Student: The target is large ribosomal subunit protein uL13, from unclassified Elusimicrobiota.

Target sequence: MNTRSWYLIDATEIPLGRLSTAAVKILQGKGKVEYAPNKDIGDYVVVTNAGKIKLTGKKLDQKLEYRHSGYPGGDKYIIYKELIEREPERIIKLSISGMLPKNRLRKPMLKRLKIFKKDAKQLEGKCQKIKAI

Starting binder sequence: DSEKFRALRRFIAEAKAEAVRELEAASRRGIPALHRMEDELKRRFTREFAQFLRENPFKSEENRRIAMFFFKLLLVFVGDKADELEDLQ

Predicted structure:
Amino acid sequence: MNTRSWYLIDATEIPLGRLSTAAVKILQGKGKVEYAPNKDIGDYVVVTNAGKIKLTGKKLDQKLEYRHSGYPGGDKYIIYKELIEREPERIIKLSISGMLPKNRLRKPMLKRLKIFKKDAKQLEGKCQKIKAI
Amino acid sequence: DSEKFRALRRFIAEAKAEAVRELEAASRRGIPALHRMEDELKRRFTREFAQFLRENPFKSEENRRIAMFFFKLLLVFVGDKADELEDLQ
Repeated sequence: MNTRSWYLIDATEIPLGRLSTAAVKILQGKGKVEYAPNKDIGDYVVVTNAGKIKLTGKKLDQKLEYRHSGYPGGDKYIIYKELIEREPERIIKLSISGMLPKNRLRKPMLKRLKIFKKDAKQLEGKCQKIKAI
Repeated sequence: DSEKFRALRRFIAEAKAEAVRELEAASRRGIPALHRMEDELKRRFTREFAQFLRENPFKSEENRRIAMFFFKLLLVFVGDKADELEDLQ
């Protein structure tokens, strides 16, 4: 196995679901000629600008826009804001993890996923940049 | 349900602090102990969150789903911390 590639996805303004689908395809190696569900032939995915991910799902987006207009005690909004500001990587990882098969290959696939709040600097030189749209 | 989300915020904060302490201690005993502790914490927090929901019934299904989403992120945190400690070995 001498041919694992590295791909970079800029999360800026990308809907979470669309980015997640693209990442899952790469991590599984779907589209490769040698693909099989039991073979660990997927590639590395580097996600940059995780803090700029677009959270899609009309209910969630609408609630974030709606919450401050007379909502007494906005504790769930505070939790959302803290998560988006501090740990957007975990939101993305949760979404991708939920789309991967629940088998022995899941953890190795997740280990090949690298998520950064901003740029990946030196790691970017190894990567082919792609668009998840 | 604002008081229940305030309680949820405290639950998550306390669980994160507990996870850091337990995982750091387990990592000193080796990688297998670290992974056993990761699994134990996930089971423990799942039981504790189930009890939290019984004690703090959310009035709307939407709010219950939001609370579940925040809890799932806590489980991701536990796994991430365990992976971080494993990489330091």

Tutor: All structures and binding outcomes here are computed predictions, not measurements.

Student: The first step is S2H, where the binder's Ser2 lies against target Gly73. Is the variant expected to keep, gain or lose binding?

Tutor: Likely to keep it. His2 rests on target Asp75 instead, while binder Phe5 and Arg6 lose their packing there, apparently an even trade. The starting design remains the parent, our best so far.

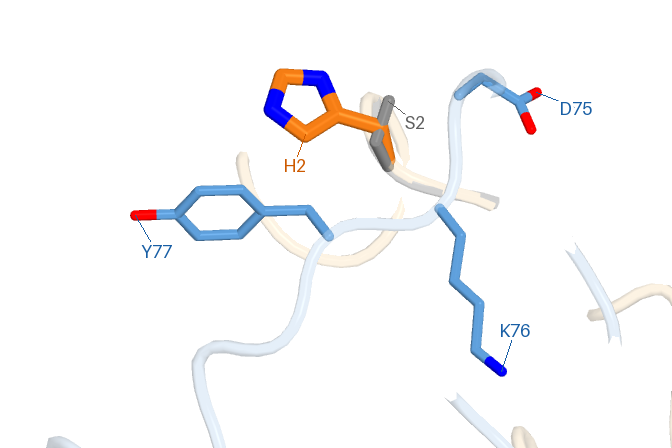
S2H near target Asp75, Lys76 and Tyr77, with the old side chain gray, the new one orange and target residues blue. Dashes in these pictures mark polar contacts in a single prediction; the text counts only contacts that most of the models share.

Student: H35W and F77Q replace His35, which has no steady partner, and Phe77, which leans on target Arg90. The predicted consequence?

Tutor: Decline. The binder has no reliable placement, so contacts cannot say which mutation is responsible.

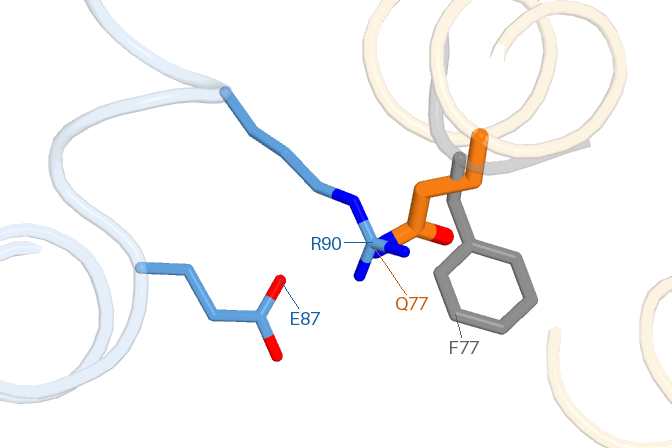
F77Q beside target Glu87 and Arg90.

Student: F70A removes a helix 3 ring touching target Ile79, Tyr80 and Leu83. Is the predicted effect on affinity positive, negative or null?

Tutor: Strongly positive, and this becomes the parent. Ala70 only grazes Leu83, but binder Phe69 gains target Leu83 and Ile91, and binder Phe5 gains Ile79. The bulky ring may have kept other hydrophobic groups from settling in.

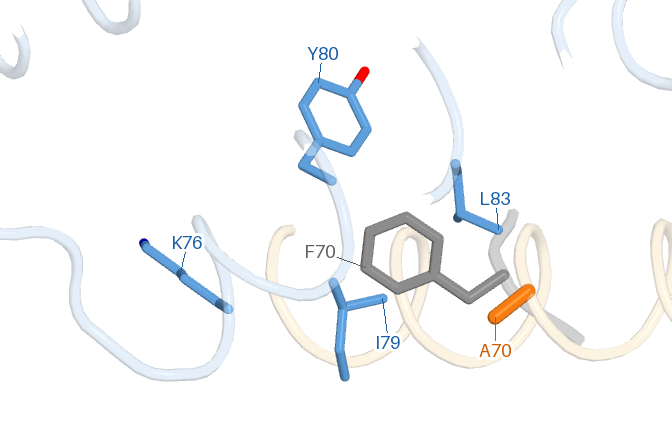
F70A among target Lys76, Ile79, Tyr80 and Leu83.

Student: F77K replaces the ring lying on target Arg90. Does it leave predicted affinity intact?

Tutor: No, it drops sharply, and no dependable pose emerges. Lysine probably forfeits the ring's flat packing surface while bringing positive charge near the arginine.

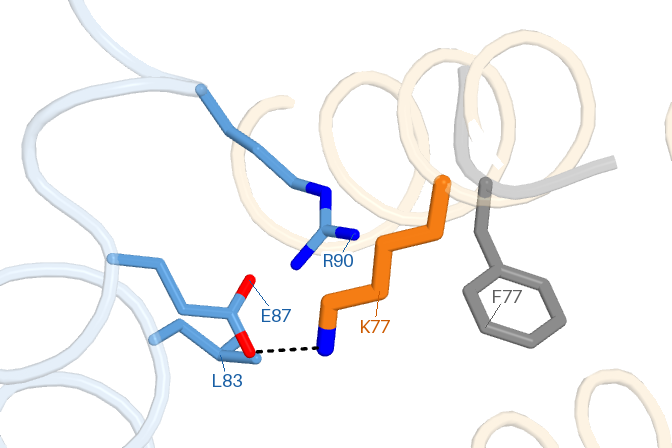
F77K near target Leu83, Glu87 and Arg90.

Student: Binder Asn63 hydrogen-bonds to target Lys76, and Ala70 brushes target Leu83. Are N63R and A70R together predicted to strengthen or weaken binding?

Tutor: To weaken it. Arg63 finds no steady partner, Arg70 hardly reaches Leu83, and the binder shifts. Long, charged side chains may fit poorly beside a lysine and a hydrophobic patch, though their effects aren't separated.

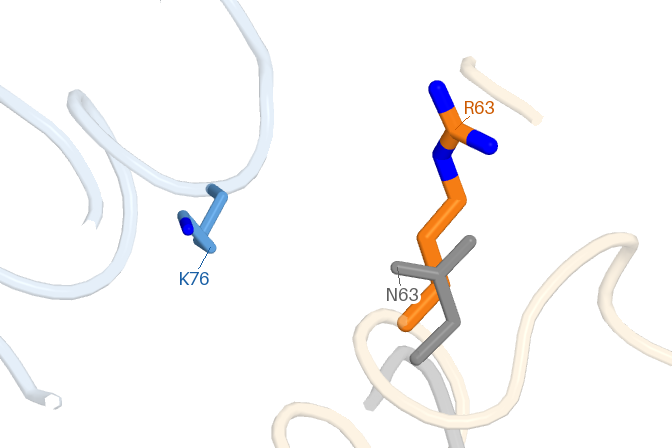
N63R near target Lys76.

Student: What's the verdict on N63I alone, replacing that same partner of target Lys76?

Tutor: Neutral: predicted binding is about unchanged, and the parent stays. Ile63 makes no lasting contact, while binder His35 gains a hydrogen bond to target Lys107. The bond from Asn63 seems dispensable.

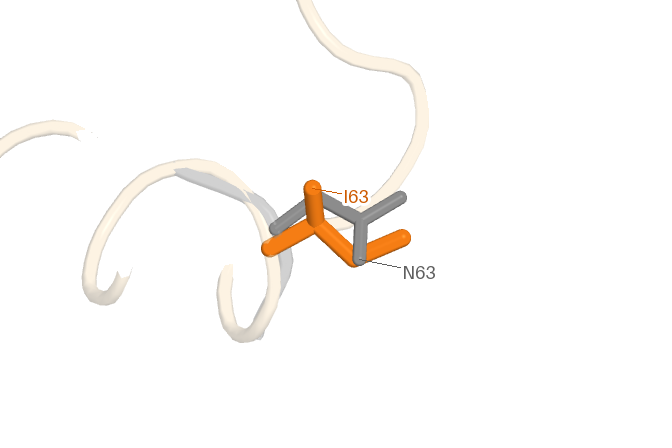
N63I, with no target residue close enough to show.

Student: F5N and F77Q replace Phe5, on target Asp75, Lys76 and Ile79, and Phe77, on target Arg90. Should we expect binding to be kept, gained or lost?

Tutor: Likely lost, by a wide margin, and the binder cannot be placed with confidence. Swapping both rings for polar amides plausibly removes too much packing surface.

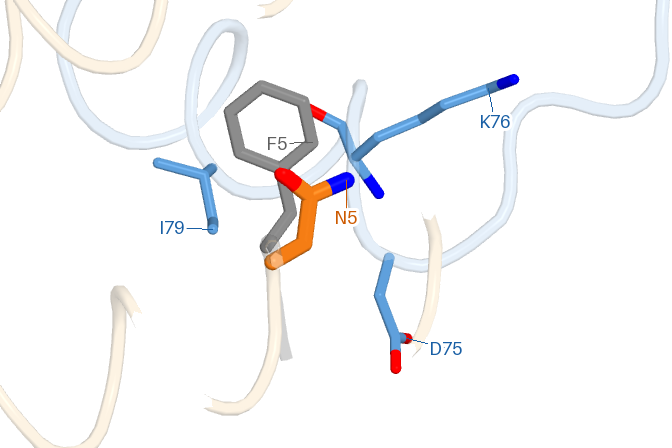
F5N near target Asp75, Lys76 and Ile79.

Student: Binder Arg6 packs against and salt-bridges target Asp75, while Ile66 touches target Lys76 and Tyr80. What is predicted for R6K with I66F?

Tutor: Improvement. Both mutations join the parent. Lys6 keeps the packing without the bridge, and Phe66 adds target Ile79. Binder Arg9 now bridges to Asp75 and touches target Ile78. Either the broader ring or the rearranged charge pairing could be helping.

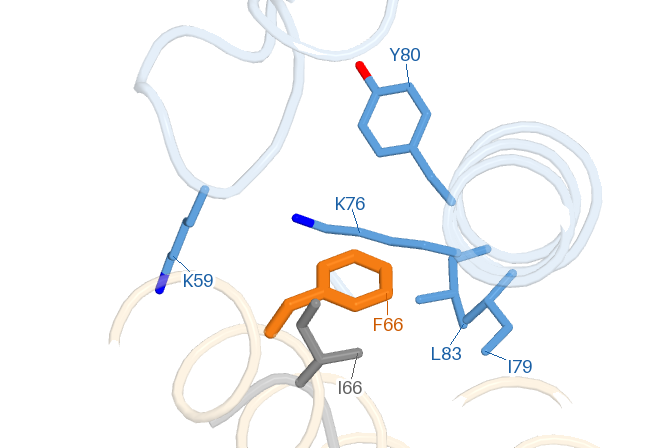
I66F among target Lys76, Ile79, Tyr80 and Leu83.

Student: S2M and F69M change Ser2, which skims target Gly73 and Asp75, and Phe69, seated on target Leu83, Ile91 and Leu94. Is the computed effect positive, negative or null?

Tutor: Negative. Met2 reaches target Tyr71, but Met69 merely brushes target Ile84, and binder Arg9 loses its bridge to target Glu82. Vacating the ring's hydrophobic patch is a plausible cause, though the mutations come together.

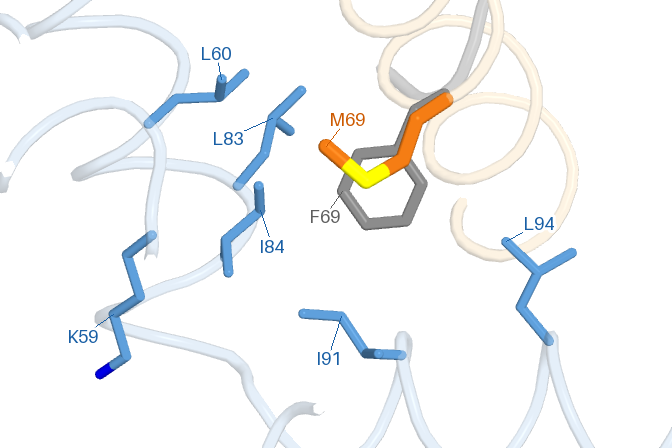
F69M near target Leu83, Ile84, Ile91 and Leu94.

Student: Binder Val76 sits against target Arg90, Lys93 and Leu94, with Phe77 also on Arg90. Do V76Q and F77Y leave modelled affinity intact?

Tutor: No, it falls steeply. Tyr77 still meets Arg90, but Gln76 loses Leu94, and binder Phe5 loses target Ile79. Added polarity at either position may suit this surface poorly.

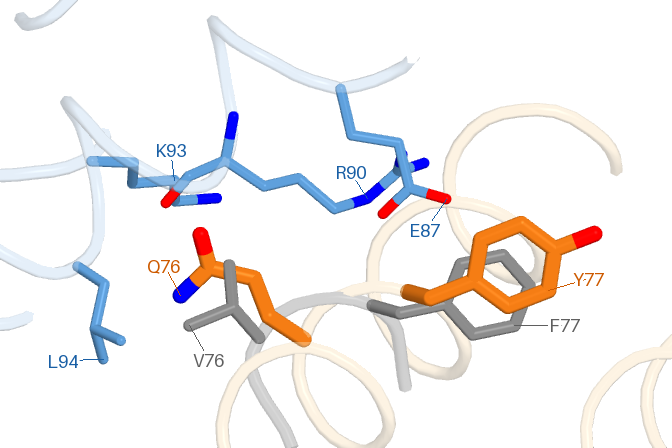
V76Q and F77Y beside target Glu87, Arg90, Lys93 and Leu94.

Student: F66V shrinks the side chain covering target Lys76, Ile79 and Tyr80. Is it predicted to strengthen or weaken binding?

Tutor: Neither, so the parent keeps Phe66. Val66 touches the same residues, suggesting a smaller hydrophobic group suffices. New salt bridges from binder Glu62 and Glu86 may also offset contacts lost along helix 1.

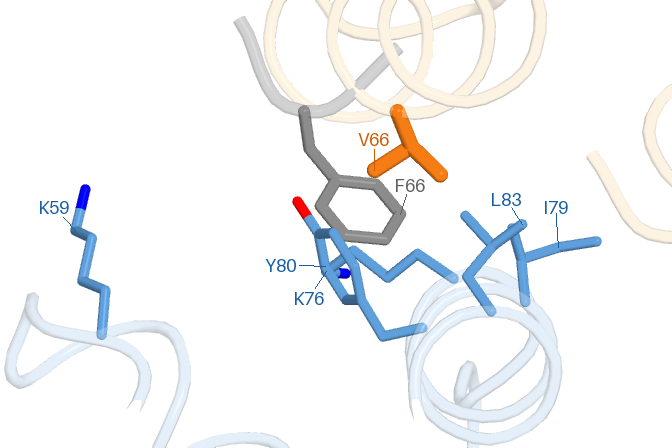
F66V among target Lys76, Ile79 and Tyr80.

Student: Binder Arg9 lies along target Asp75, Ile78 and Ile79, bridging to Asp75 and Glu82. What's the verdict on R9P?

Tutor: Unfavorable, with weaker predicted binding. Pro9 retains only Ile79. Proline cannot pair with those acidic residues and, lacking a backbone amide hydrogen, may also disturb helix 1.

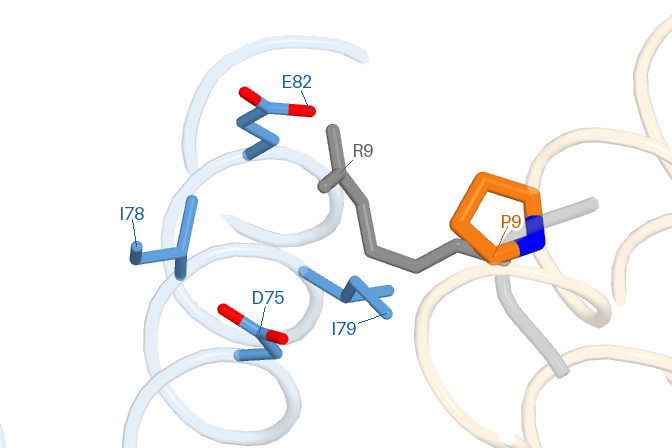
R9P near target Asp75, Ile78, Ile79 and Glu82.

Student: F69W enlarges the ring on target Leu83, Ile91 and Leu94. Is this variant expected to keep, gain or lose binding?

Tutor: Likely to gain, and it becomes the parent. Trp69 holds Leu83 and Ile91 and exchanges Leu94 for target Tyr80. The wider indole probably fills this patch better.

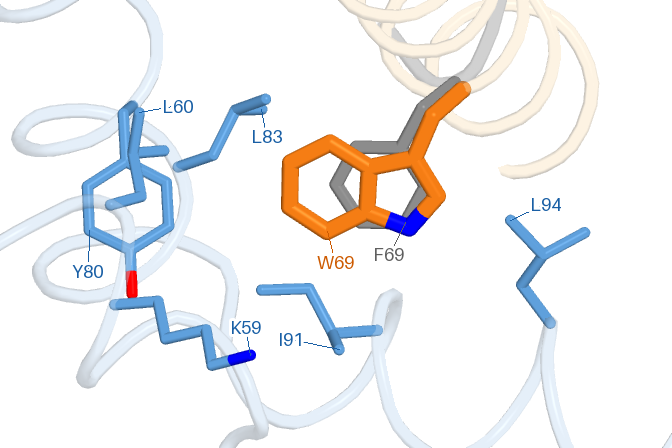
F69W among target Tyr80, Leu83, Ile91 and Leu94.

Student: F66I and V76M alter Phe66, on target Lys76, Ile79 and Tyr80, and Val76, on target Arg90, Lys93 and Leu94. Briefly, the predicted consequence?

Tutor: A large decline. Ile66 loses Ile79, while Met76 keeps valine's partners. The lost contact or crowding by methionine could matter, but the contacts don't explain so big a drop.

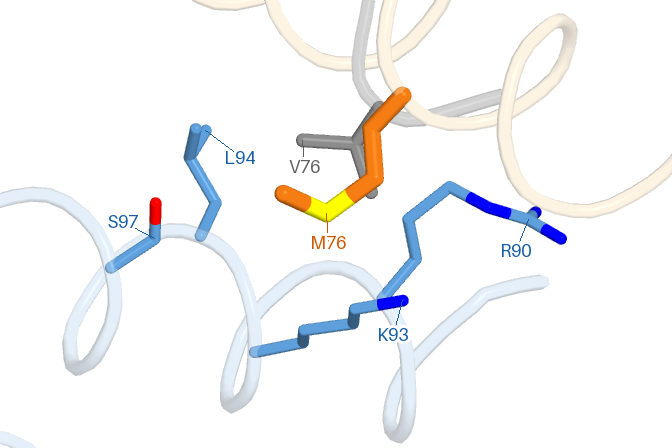
V76M beside target Arg90, Lys93, Leu94 and Ser97.

Student: Binder Ser2 just reaches target Asp75, and Lys16 forms a salt bridge with target Glu87. Is the expected effect of S2R with K16G positive, negative or null?

Tutor: Strongly negative. Neither new residue holds a steady contact. Glycine removes the bridge and may loosen helix 1, although Arg2 could share the blame.

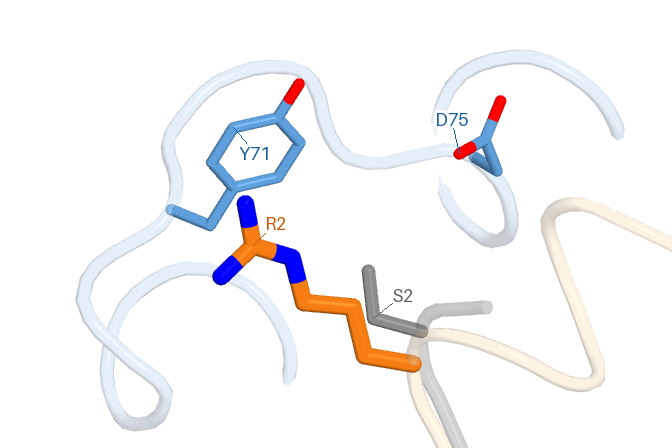
S2R near target Tyr71 and Asp75.

Student: F66Q puts an amide where the ring meets target Lys76, Ile79 and Tyr80. Does predicted affinity stay intact?

Tutor: No, it drops a long way. Gln66 touches Ile79 and Tyr80 and hydrogen-bonds to the Ile79 backbone, but loses Lys76. Binder Phe5, Lys6 and Leu8 also shed contacts. The new bond apparently cannot replace hydrophobic packing.

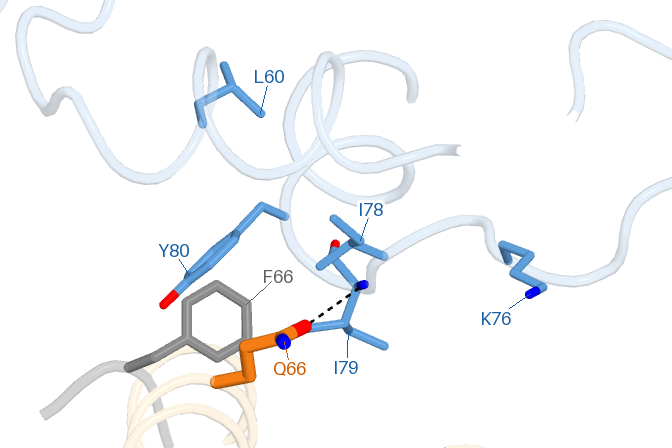
F66Q among target Lys76, Ile78, Ile79 and Tyr80.

Student: Which design ranks best overall?

Tutor: The one carrying R6K, I66F, F69W and F70A. It is predicted to bind far better than the start, with a confidently modelled interface.

Its sequence: DSEKFKALRRFIAEAKAEAVRELEAASRRGIPALHRMEDELKRRFTREFAQFLRENPFKSEENRRFAMWAFKLLLVFVGDKADELEDLQ

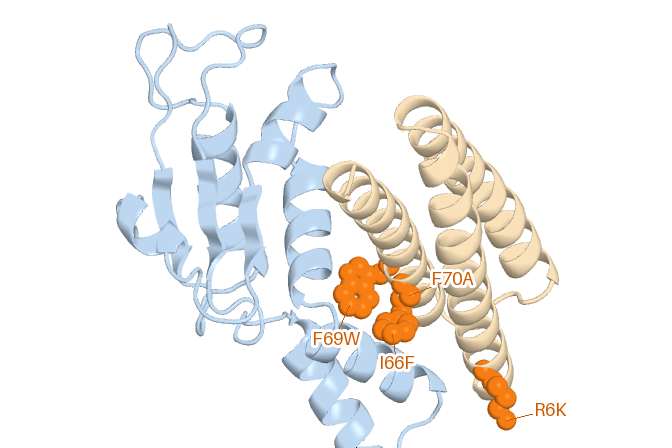
The final complex, with the target pale blue, the binder pale orange and side chains that differ from the start as orange spheres.

Student: What does this target want from a binder?

Tutor: The predictions favor a well-fitted hydrophobic face on binder helix 3. That means tryptophan at 69 against target Tyr80, Leu83 and Ile91, a small alanine at 70, and phenylalanine or valine at 66, reaching target Ile79. Binder Leu73, never varied, continues that face, with Val76 and Phe77 around target Arg90.

Complementary charges flank it: binder Arg9 pairs with target Asp75 and Glu82, binder Lys16 with target Glu87, and binder Asp80, also unvaried, with target Arg90 and Lys93. Binder Phe5 adds packing from helix 1. The support for Phe5, Lys16 and Val76 comes only from paired mutations.

The predictions disfavor phenylalanine at binder position 70, glutamine at 66, lysine at 77 and proline at 9. More tentatively, avoid any polar replacement for Phe77, longer side chains at 76 and glycine at 16.